Antibody Fv designs against bacterial dUTPase

Target dUTPase, whose residues are named without a prefix: MLDKIFEMQTELNDYVFAKNKLKDKSGNDLDMKSIIAAAAENKLMVNDLPNEWLVNYSKAMKEELIELDEELLWKWWSKDEIDMQNIRVELIDILHFLVSAMMCAGLDAGKVLDIYQQKHAVNLKRQDTNYKKDTKTEEDNKGIN

Starting Fv, with heavy (H:) and light (L:) chains each numbered sequentially: VH: EVQLVESGGGLIQPGGSLRLSCAASGLFYRLKSMSWVRQAPGKGLEWVSVIRENDKTLYADSVKGRFTISRDNSKNTLYLQMNSLRAEDTAVYYCARGAYILTSWGQGTLVTVSS VL: DIQMTQSPSSLSASVGDRVTITCQASQDISNLLNWYQQKPGKAPKLLIYDASTLHTGVPSRFSGSGSGTDFTFTISSLQPEDIATYYCQQGYKHPLTFGQGTRLEIK

A model of the two together, with the target as the first chain:
């Protein structure tokens, strides 16, 4: 299921890149494959394709969160009706950008699930062991591959 | 990044009509809630109208019944149909993304209503 | 309609100065107050929303605070590029309303 979402997101991103005639810095047609391949490099600079697109997707997610907030009824003093369909659409828009950002970080569906499972175990341990202040840091994340 | 470009402004006589357009562009941009805001020369900002994601519309009392906000999502274009124009409608008209928080603004288009 | 009153209407300050602009709403608007910058001949630009949240890409020298009816916008160290008119706007309900603006100049 997650594999299908990544596949469809790649298809959409490539469609958008082609429709907008986007090029990489070498003048080649931009595609998600090129970004993913660059993310696998041992050394990345701030101006490399994966980082540039991480920034783009991060900015897009921030804008979607503002749109989501406008649909939420935390403004309970308003007589506006909830539009659950708009909320669902906004959440899926955020998911599109999150999956795209994960691909820019070198993640595929399998790796996402793998890391999610490892992180889940760590989070349960934190709840069970009532963490000390000085042990709640990067130590727990070092075992995540 | 979203870019908004207004067009359709110009000089018009009182009682005339104009249609403003706002072309939205940007890699991930889709029209959502969109607003029109105007600014008379040398004056402050005045909200004019909003169209929500569900196409619900609201208008400032000063333009209600004369102006119609609409959009074409297939063209990523917002419109403001302005009828029965008056001298007090003279302003730079901006389109902006948002219903309550106006996150992105176009450059504006000048509408001058004068005899 | 909710009336928004800005103070001062104009302000002159030196580079490096701390600048404070206030905005008062005619009724309680919670924290739903936004701040915009408009440079001469340009469109407004969102700086701060919901009283204190910096919009993406806005320098950290800009800040906002307040809730209810009284709101404050601060530039911690004025820069030459901050010459603009600043507007508050309530995002509580339609019709949206703006303050009259504060024109900021460098001495």
């Amino acid at each position: 299921m997650l594999d299908k979402i990544f596949e469809m997101q790649t298809e959409l991103n490539d469609y958008v890149f082609a429709k907008n005639k986007l090029k990489d810095k070498s003048g080649n047609d931009l595609d998600m494959k090129s970004i993913i391949a660059a993310a696998a490099e041992n050394k990345l600079m701030v101006n490399d394709l994966p980082n540039e697109w991480l920034v783009n997707y991060s900015k897009a997610m921030k804008e979607e969160l503002i749109e989501l907030d406008e649909e939420l009824l935390w403004k309970w003093w308003s007589k506006d009706e909830i539009d659950m369909q708009n909320i669902r659409v906004e959440l899926i828009d955020i998911l599109h950008f999150l999956v795209s950002a994960m691909m820019c970080a070198g993640l595929d569906a399998g790796k996402v699930l793998d890391i999610y499972q490892q992180k889940h175990a760590v989070n349960l341990k934190r709840q069970d062991t009532n963490y000390k202040k000085d042990t709640k840091t990067e130590e727990d994340n070092k075992g995540i591959n | 990044e979203v870019q908004l470009v207004e067009s359709g402004g110009g000089l018009i006589q009182p009682g005339g009509s104009l249609r403003l357009s706002c072309a939205a562009s940007g890699l991930f941009y889709r029209l959502k809630s969109m607003s029109w805001v105007r600014q008379a020369p040398g004056k402050g900002l005045e909200w004019v109208s909003v169209i929500r994601e569900n196409d619900k519309t609201l208008y400032a009392d000063s333009v209600k019944g004369r102006f119609t906000i609409s959009r074409d999502n297939s063209k990523n274009t917002l419109y403001l149909q302005m009828n029965s124009l008056r001298a007090e409608d003279t302003a730079v008209y901006y389109c902006a993304r948002g219903a309550y928080i106006l996150t992105s603004w176009g450059q504006g288009t000048l509408v001058t209503v004068s005899s | 309609d909710i009336q928004m009153t800005q103070s001062p209407s104009s302000l002159s300050a030196s580079v490096g100065d701390r600048v404070t602009i206030t905005c008062q709403a005619s009724q309680d608007i919670s924290n739903l107050l936004n701040w915009y910058q408009q440079k001469p001949g340009k469109a407004p630009k969102l700086l701060i929303y919901d009283a204190s949240t910096l919009h993406t890409g806005v320098p950290s020298r800009f800040s906002g605070s307040g809730s209810g009816t009284d709101f404050t916008f601060t530039i911690s160290s004025l820069q030459p590029e901050d010459i603009a008119t600043y507007y508050c706007q309530q995002g509580y309900k339609h019709p949206l309303t703006f303050g009259q603006g504060t024109r900021l100049e460098i001495k």

All structures and outcomes here come from a prediction model rather than measurement, and real binding may differ.

1. What does H:G98R/H:Y100K do in CDR-H3, where H:Gly98 grazes Glu70 and H:Tyr100 hydrogen-bonds to Asp80 and, through its backbone, to Glu70? Predicted binding is unchanged. H:Arg98 forms salt bridges with Glu63 and Glu67, but H:Arg97 trades its Glu67 bridge for Glu63, so the arginines may simply share partners. H:Lys100 keeps the backbone bond and meets Trp74 and Trp77. The start remains the running best.

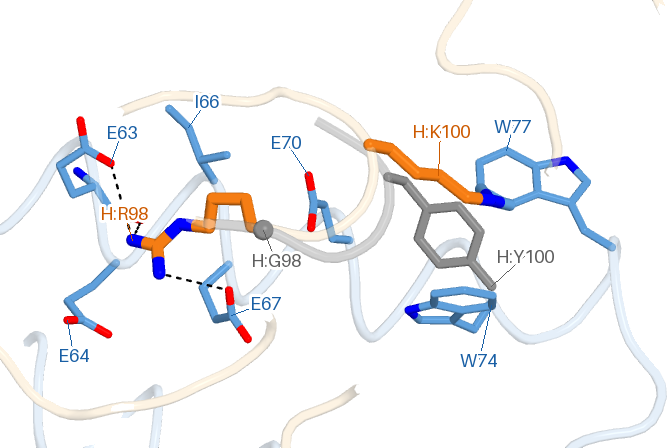
H:G98R/H:Y100K near Glu63, Glu67, Glu70 and Trp74, with old side chains gray, new ones orange and target residues blue. Dashes in these pictures mark polar contacts in a single prediction; the discussion ignores those that don't recur across predictions.

2. H:Thr103 in CDR-H3 and L:Tyr49 in the framework both rest against Ile66; how does H:T103S/L:Y49K fare? It scores below the start. The model cannot place either new residue reliably, but a smaller side chain and a charged one plausibly make poorer cover for hydrophobic Ile66.

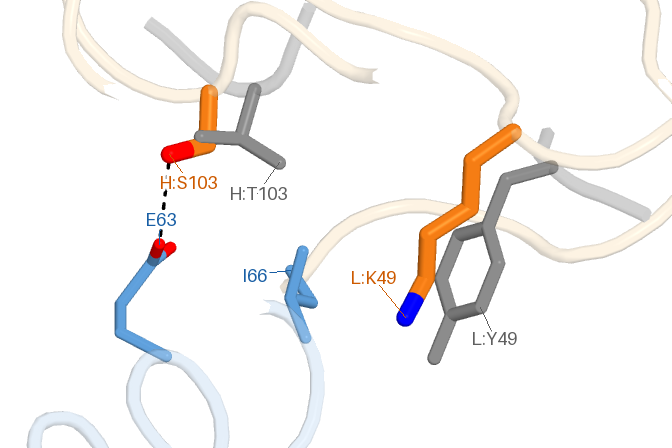
H:T103S/L:Y49K near Glu63 and Ile66.

3. What follows from H:F28L/H:Y100T, which replaces the Asp80-bonding tyrosine and a CDR-H1 ring lying against Trp53, Asn56, Tyr57, Ala60 and Phe97? The design scores about level with the start. H:Leu28 finds no lasting partner, but H:Leu27 reaches Asn56 and Tyr57 and H:Thr100 adds a hydrogen bond to Glu70, perhaps compensating.

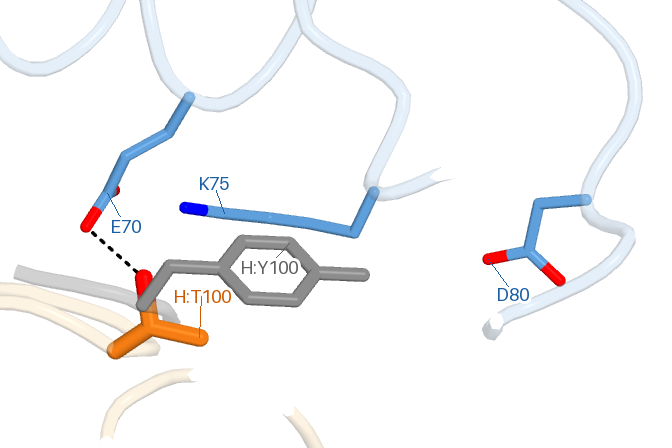
H:Y100T with Glu70, Lys75 and Asp80.

4. How does H:R30I/H:Y100F do, given that H:Arg30 in CDR-H1 pairs with Asp93 and H:Tyr100 bonds to Asp80? Predicted affinity holds steady. H:Ile30 makes no stable contact, while H:Phe100 keeps the backbone bond and leans on Glu70 and Trp74. Neither lost polar contact seems essential.

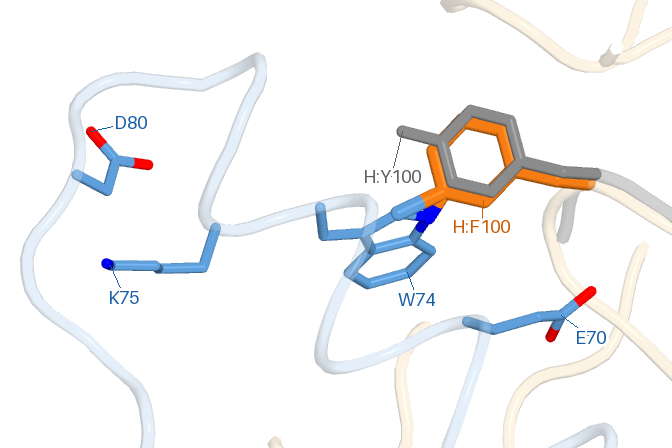
H:Y100F with Glu70, Trp74 and Asp80.

5. And H:R30I/H:Y100W, at the same partners of Asp93 and Asp80? Predicted binding is again unchanged. H:Ile30 stays clear of the target, and H:Trp100 lies against Glu70. Every residue tried at H:100 preserves the backbone bond to Glu70, which may explain this tolerance.

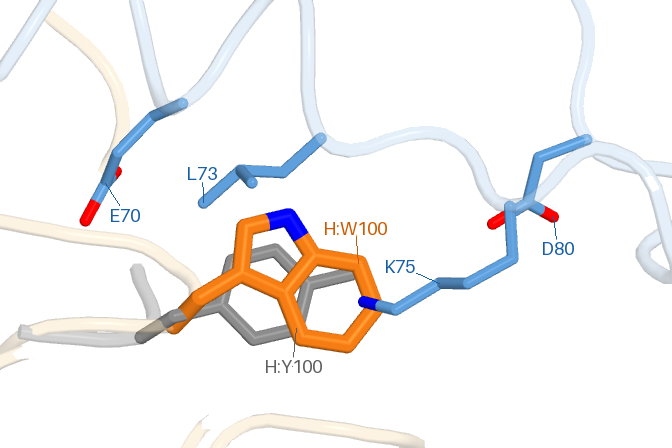
H:Y100W with Glu70, Leu73 and Asp80.

6. H:Glu53 in CDR-H2 sits close to Glu71 and Glu90, and L:His55 in CDR-L2 hydrogen-bonds to Glu63; what comes of H:E53N/L:H55Y? The modelled interface improves, and this becomes the running best. Neutral H:Asn53 touches Asn86, while L:Tyr55 keeps the Glu63 bond and adds ring contact with Glu63 and Ile66. Less charge repulsion and better packing could both contribute.

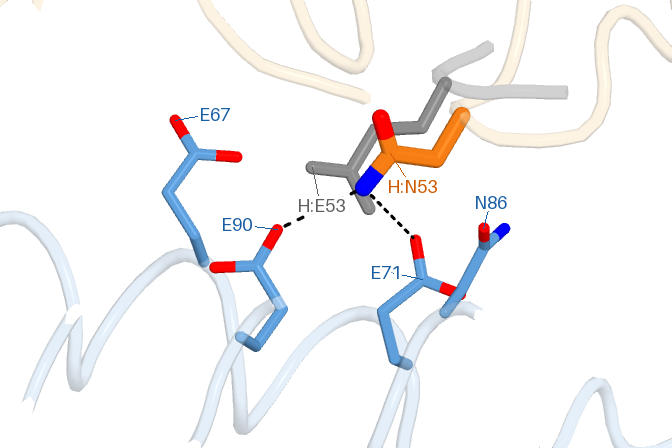
H:E53N among Glu71, Asn86 and Glu90.

7. What about L:Y49R/L:Y55N, replacing two tyrosines that cover Ile66, the second also bonded to Glu63? Predicted affinity falls. L:Arg49 still reaches Ile66, but L:Asn55 loses hold of the target. This patch probably prefers rings, although neither replacement is tested alone.

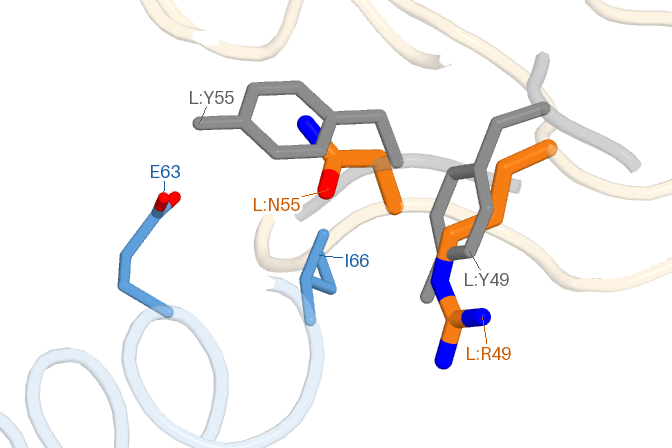
L:Y49R/L:Y55N beside Glu63 and Ile66.

8. Does H:R30S/L:Y92F matter, when H:Arg30 bridges to Asp93 and L:Tyr92 in CDR-L3 meets Trp77 through packing and a backbone hydrogen bond? By the model, it makes little difference. H:Ser30 has no steady partner, and L:Phe92 loses the bond but stays against Trp77, so the ring may be enough there.

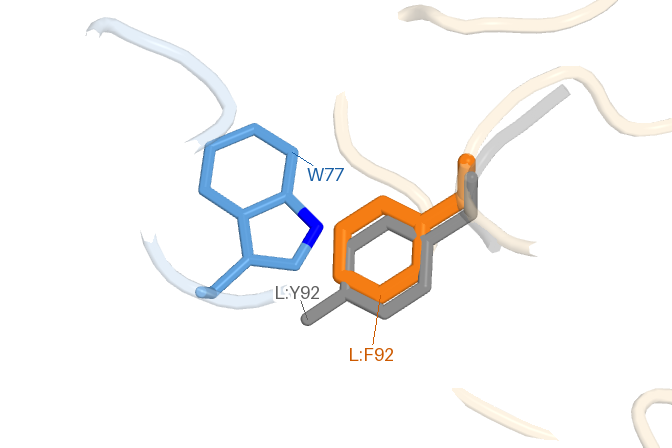
L:Y92F beside Trp77.

9. H:Ser33 in CDR-H1 only brushes Glu70 and Glu71, as H:Asn54 in CDR-H2 does Asp83 and Asn86; what is the effect of H:S33F/H:N54E? Predicted binding is improved, and both replacements join the running best. H:Phe33 settles against Glu70, Glu71 and Trp74, and H:Val50 and H:Leu58 now meet Trp74 too. This hydrophobic cluster is the likelier cause, since H:Glu54 makes no consistent contact.

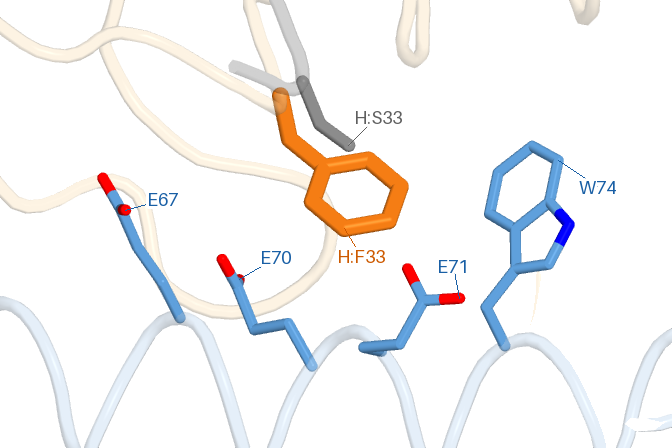
H:S33F with Glu70, Glu71 and Trp74.

10. Where does H:R30I/H:L31I lead, replacing the Asp93 partner and a neighbour with no regular target contact? It scores much like the running best. Both isoleucines only skim the target, while H:Leu27 shifts from Val16, Asn20 and Leu22 to Asn56, Tyr57 and Ala60. The Asp93 bridge from H:30 again looks dispensable.

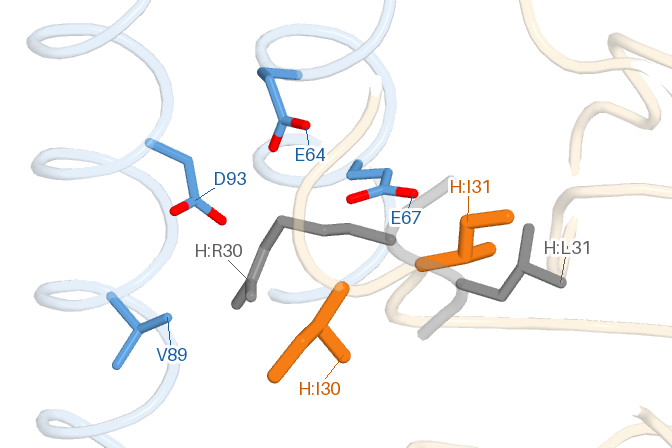
H:R30I/H:L31I near Glu67 and Asp93.

11. In CDR-H2, H:Lys56 now just grazes Trp74 and Asp80, and H:Thr57 has no stable partner; what does H:K56S/H:T57S bring? Predicted affinity stays put. H:Ser56 brushes Trp74 and H:Ser57 remains unengaged, suggesting that both positions are peripheral.

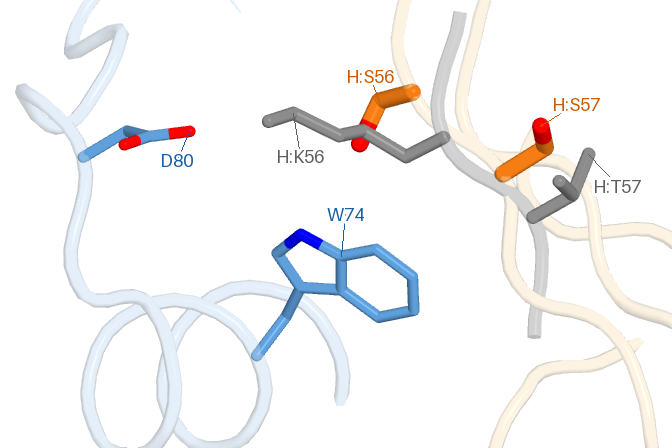
H:K56S/H:T57S near Trp74 and Asp80.

12. What happens with H:F28G/H:A99P, where H:Phe28 lies against Tyr57, Ala60 and Phe97, and the H:Ala99 backbone bonds to Glu70? The modelled interface deteriorates sharply. H:Gly28 loses those contacts, and H:Leu27 leaves Val16 and Leu22. H:Pro99 touches Glu70 and Trp74 but has no backbone NH to donate. Since H:Leu28 also lost contact without a net penalty, the missing bond or altered loop shapes may matter more than the ring alone.

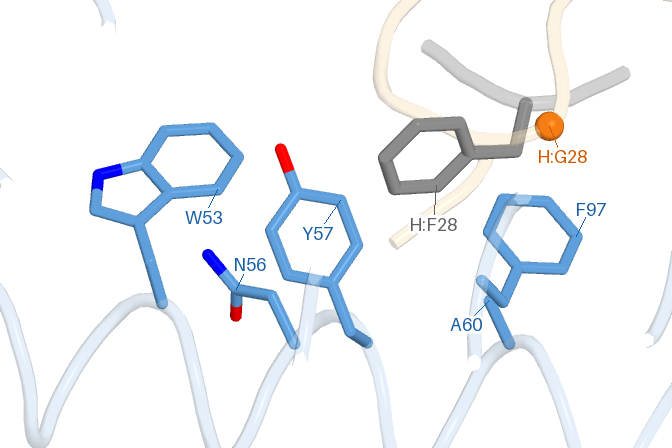
H:F28G with Tyr57, Ala60 and Phe97.

13. How does H:N53P/H:A99L compare, with H:Asn53 now only skimming Asn86 and H:Ala99 bonded to Glu70? It is less likely to bind, by the model. H:Leu99 keeps the backbone bond and reaches Trp74, but H:Phe33, H:Val50 and H:Leu58 all lose that tryptophan. The leucine may crowd them out, or H:Pro53, still hardly in contact, may distort CDR-H2.

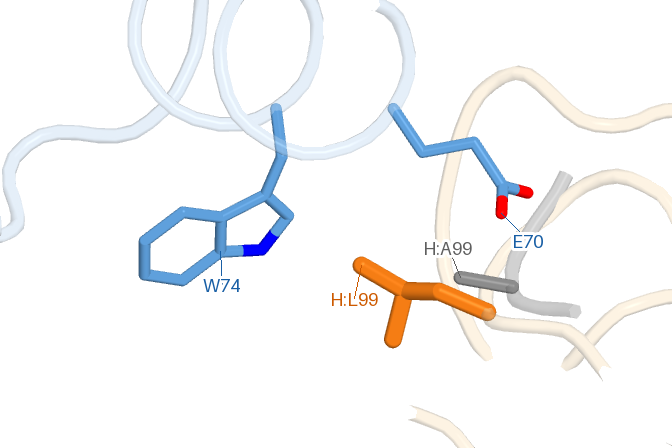
H:A99L beside Glu70 and Trp74.

14. H:Phe33 sits against Glu70, Glu71 and Trp74, and L:Leu32 in CDR-L1 against Leu73; what does H:F33R/L:L32M change? Predicted binding is reduced. H:Arg33 forms salt bridges with Glu67, Glu70, Glu71 and Glu90, yet Trp74 loses contact with that position and with H:Val50, H:Leu58 and L:His94. L:Met32 scarcely reaches Leu73. The new charge pairs apparently cannot repay the lost hydrophobic packing.

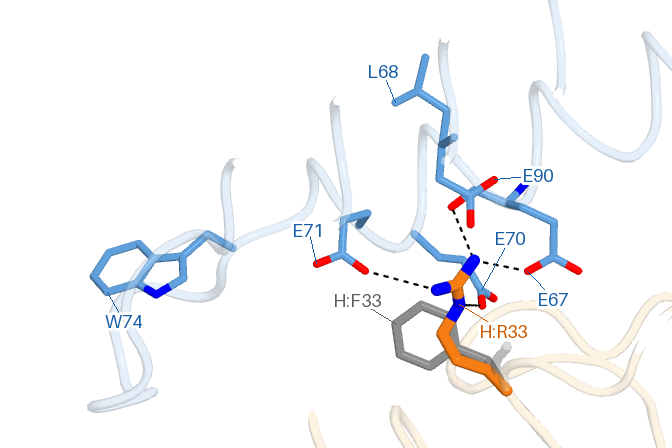
H:F33R among Glu67, Glu70, Glu71, Trp74 and Glu90.

15. What results from H:R52I/H:L58W in CDR-H2, where both old residues touch Trp74 and H:Arg52 pairs with Glu71 while sitting near Lys75? The design scores below the running best. Neither new residue holds a contact, and H:Phe33, H:Val50 and L:His94 also lose Trp74. The lost salt bridge and the broken cluster are both plausible causes.

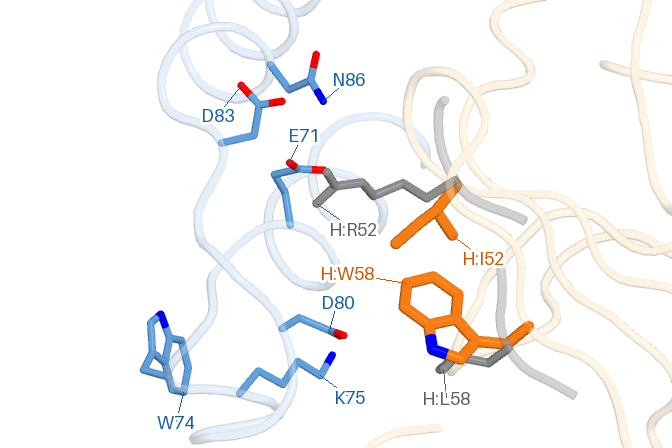
H:R52I/H:L58W near Glu71, Trp74 and Lys75.

16. What does moving a hydroxyl with H:F28Y/L:Y49F do, when H:Phe28 contacts Tyr57, Ala60 and Phe97, and L:Tyr49 covers Ile66? Predicted affinity rises, and both replacements are kept. H:Tyr28 hydrogen-bonds to Asn13 and Tyr57 while nestling against Val16, Tyr57 and Phe97, and L:Phe49 stays on Ile66. The new bonds are the more evident explanation, though the replacements are not separated.

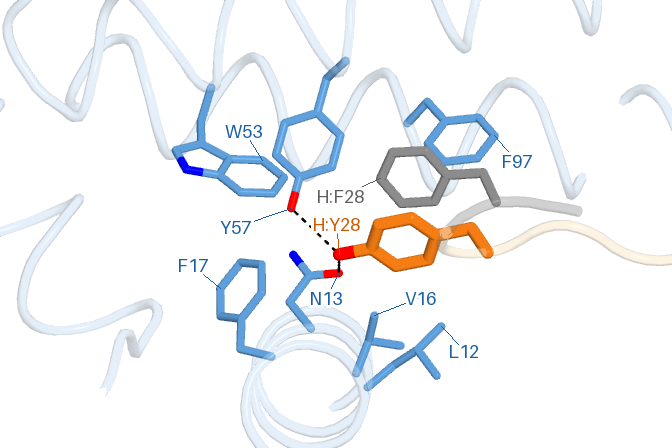
H:F28Y with Asn13, Val16, Tyr57 and Phe97.

The best design overall carries H:F28Y/H:S33F/H:E53N/H:N54E/L:Y49F/L:H55Y and scores far above the start, with a confidently modelled interface.

Final Fv: VH: EVQLVESGGGLIQPGGSLRLSCAASGLYYRLKFMSWVRQAPGKGLEWVSVIRNEDKTLYADSVKGRFTISRDNSKNTLYLQMNSLRAEDTAVYYCARGAYILTSWGQGTLVTVSS VL: DIQMTQSPSSLSASVGDRVTITCQASQDISNLLNWYQQKPGKAPKLLIFDASTLYTGVPSRFSGSGSGTDFTFTISSLQPEDIATYYCQQGYKHPLTFGQGTRLEIK

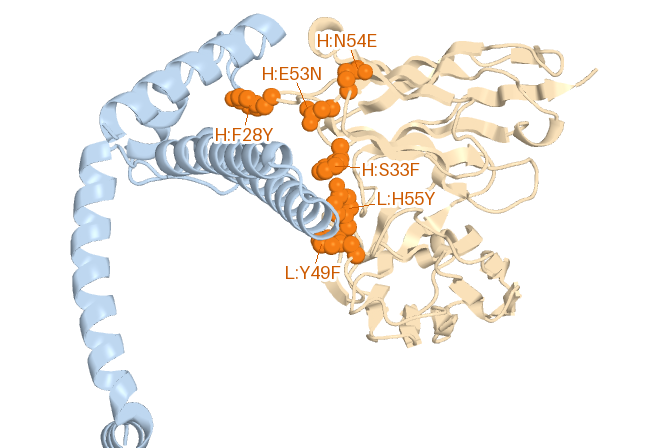
The whole final complex, with the target pale blue, the binder pale orange and side chains that differ from the start as orange spheres.

What, then, does this target want from a binder? The predictions favor rings on its hydrophobic patches: tyrosine at H:28, bonding to Asn13 and Tyr57; phenylalanine at H:33, enclosing Trp74 with H:Val50 and H:Leu58; and aromatics at L:49 and L:55 over Ile66. The acidic helical surface is met by H:Lys32, H:Arg52 and H:Arg97, with a neutral residue at H:53, while the backbone of H:99 to H:101 holds Glu70. Positions H:30, H:56, H:57 and H:100 appear tolerant.

Because replacements come in pairs, the cautions are inferences. The predictions favor keeping alanine at H:99 and avoiding glycine at H:28, proline at H:53 or H:99, positive charge at L:49, and any trade of the packing around Trp74 for extra salt bridges.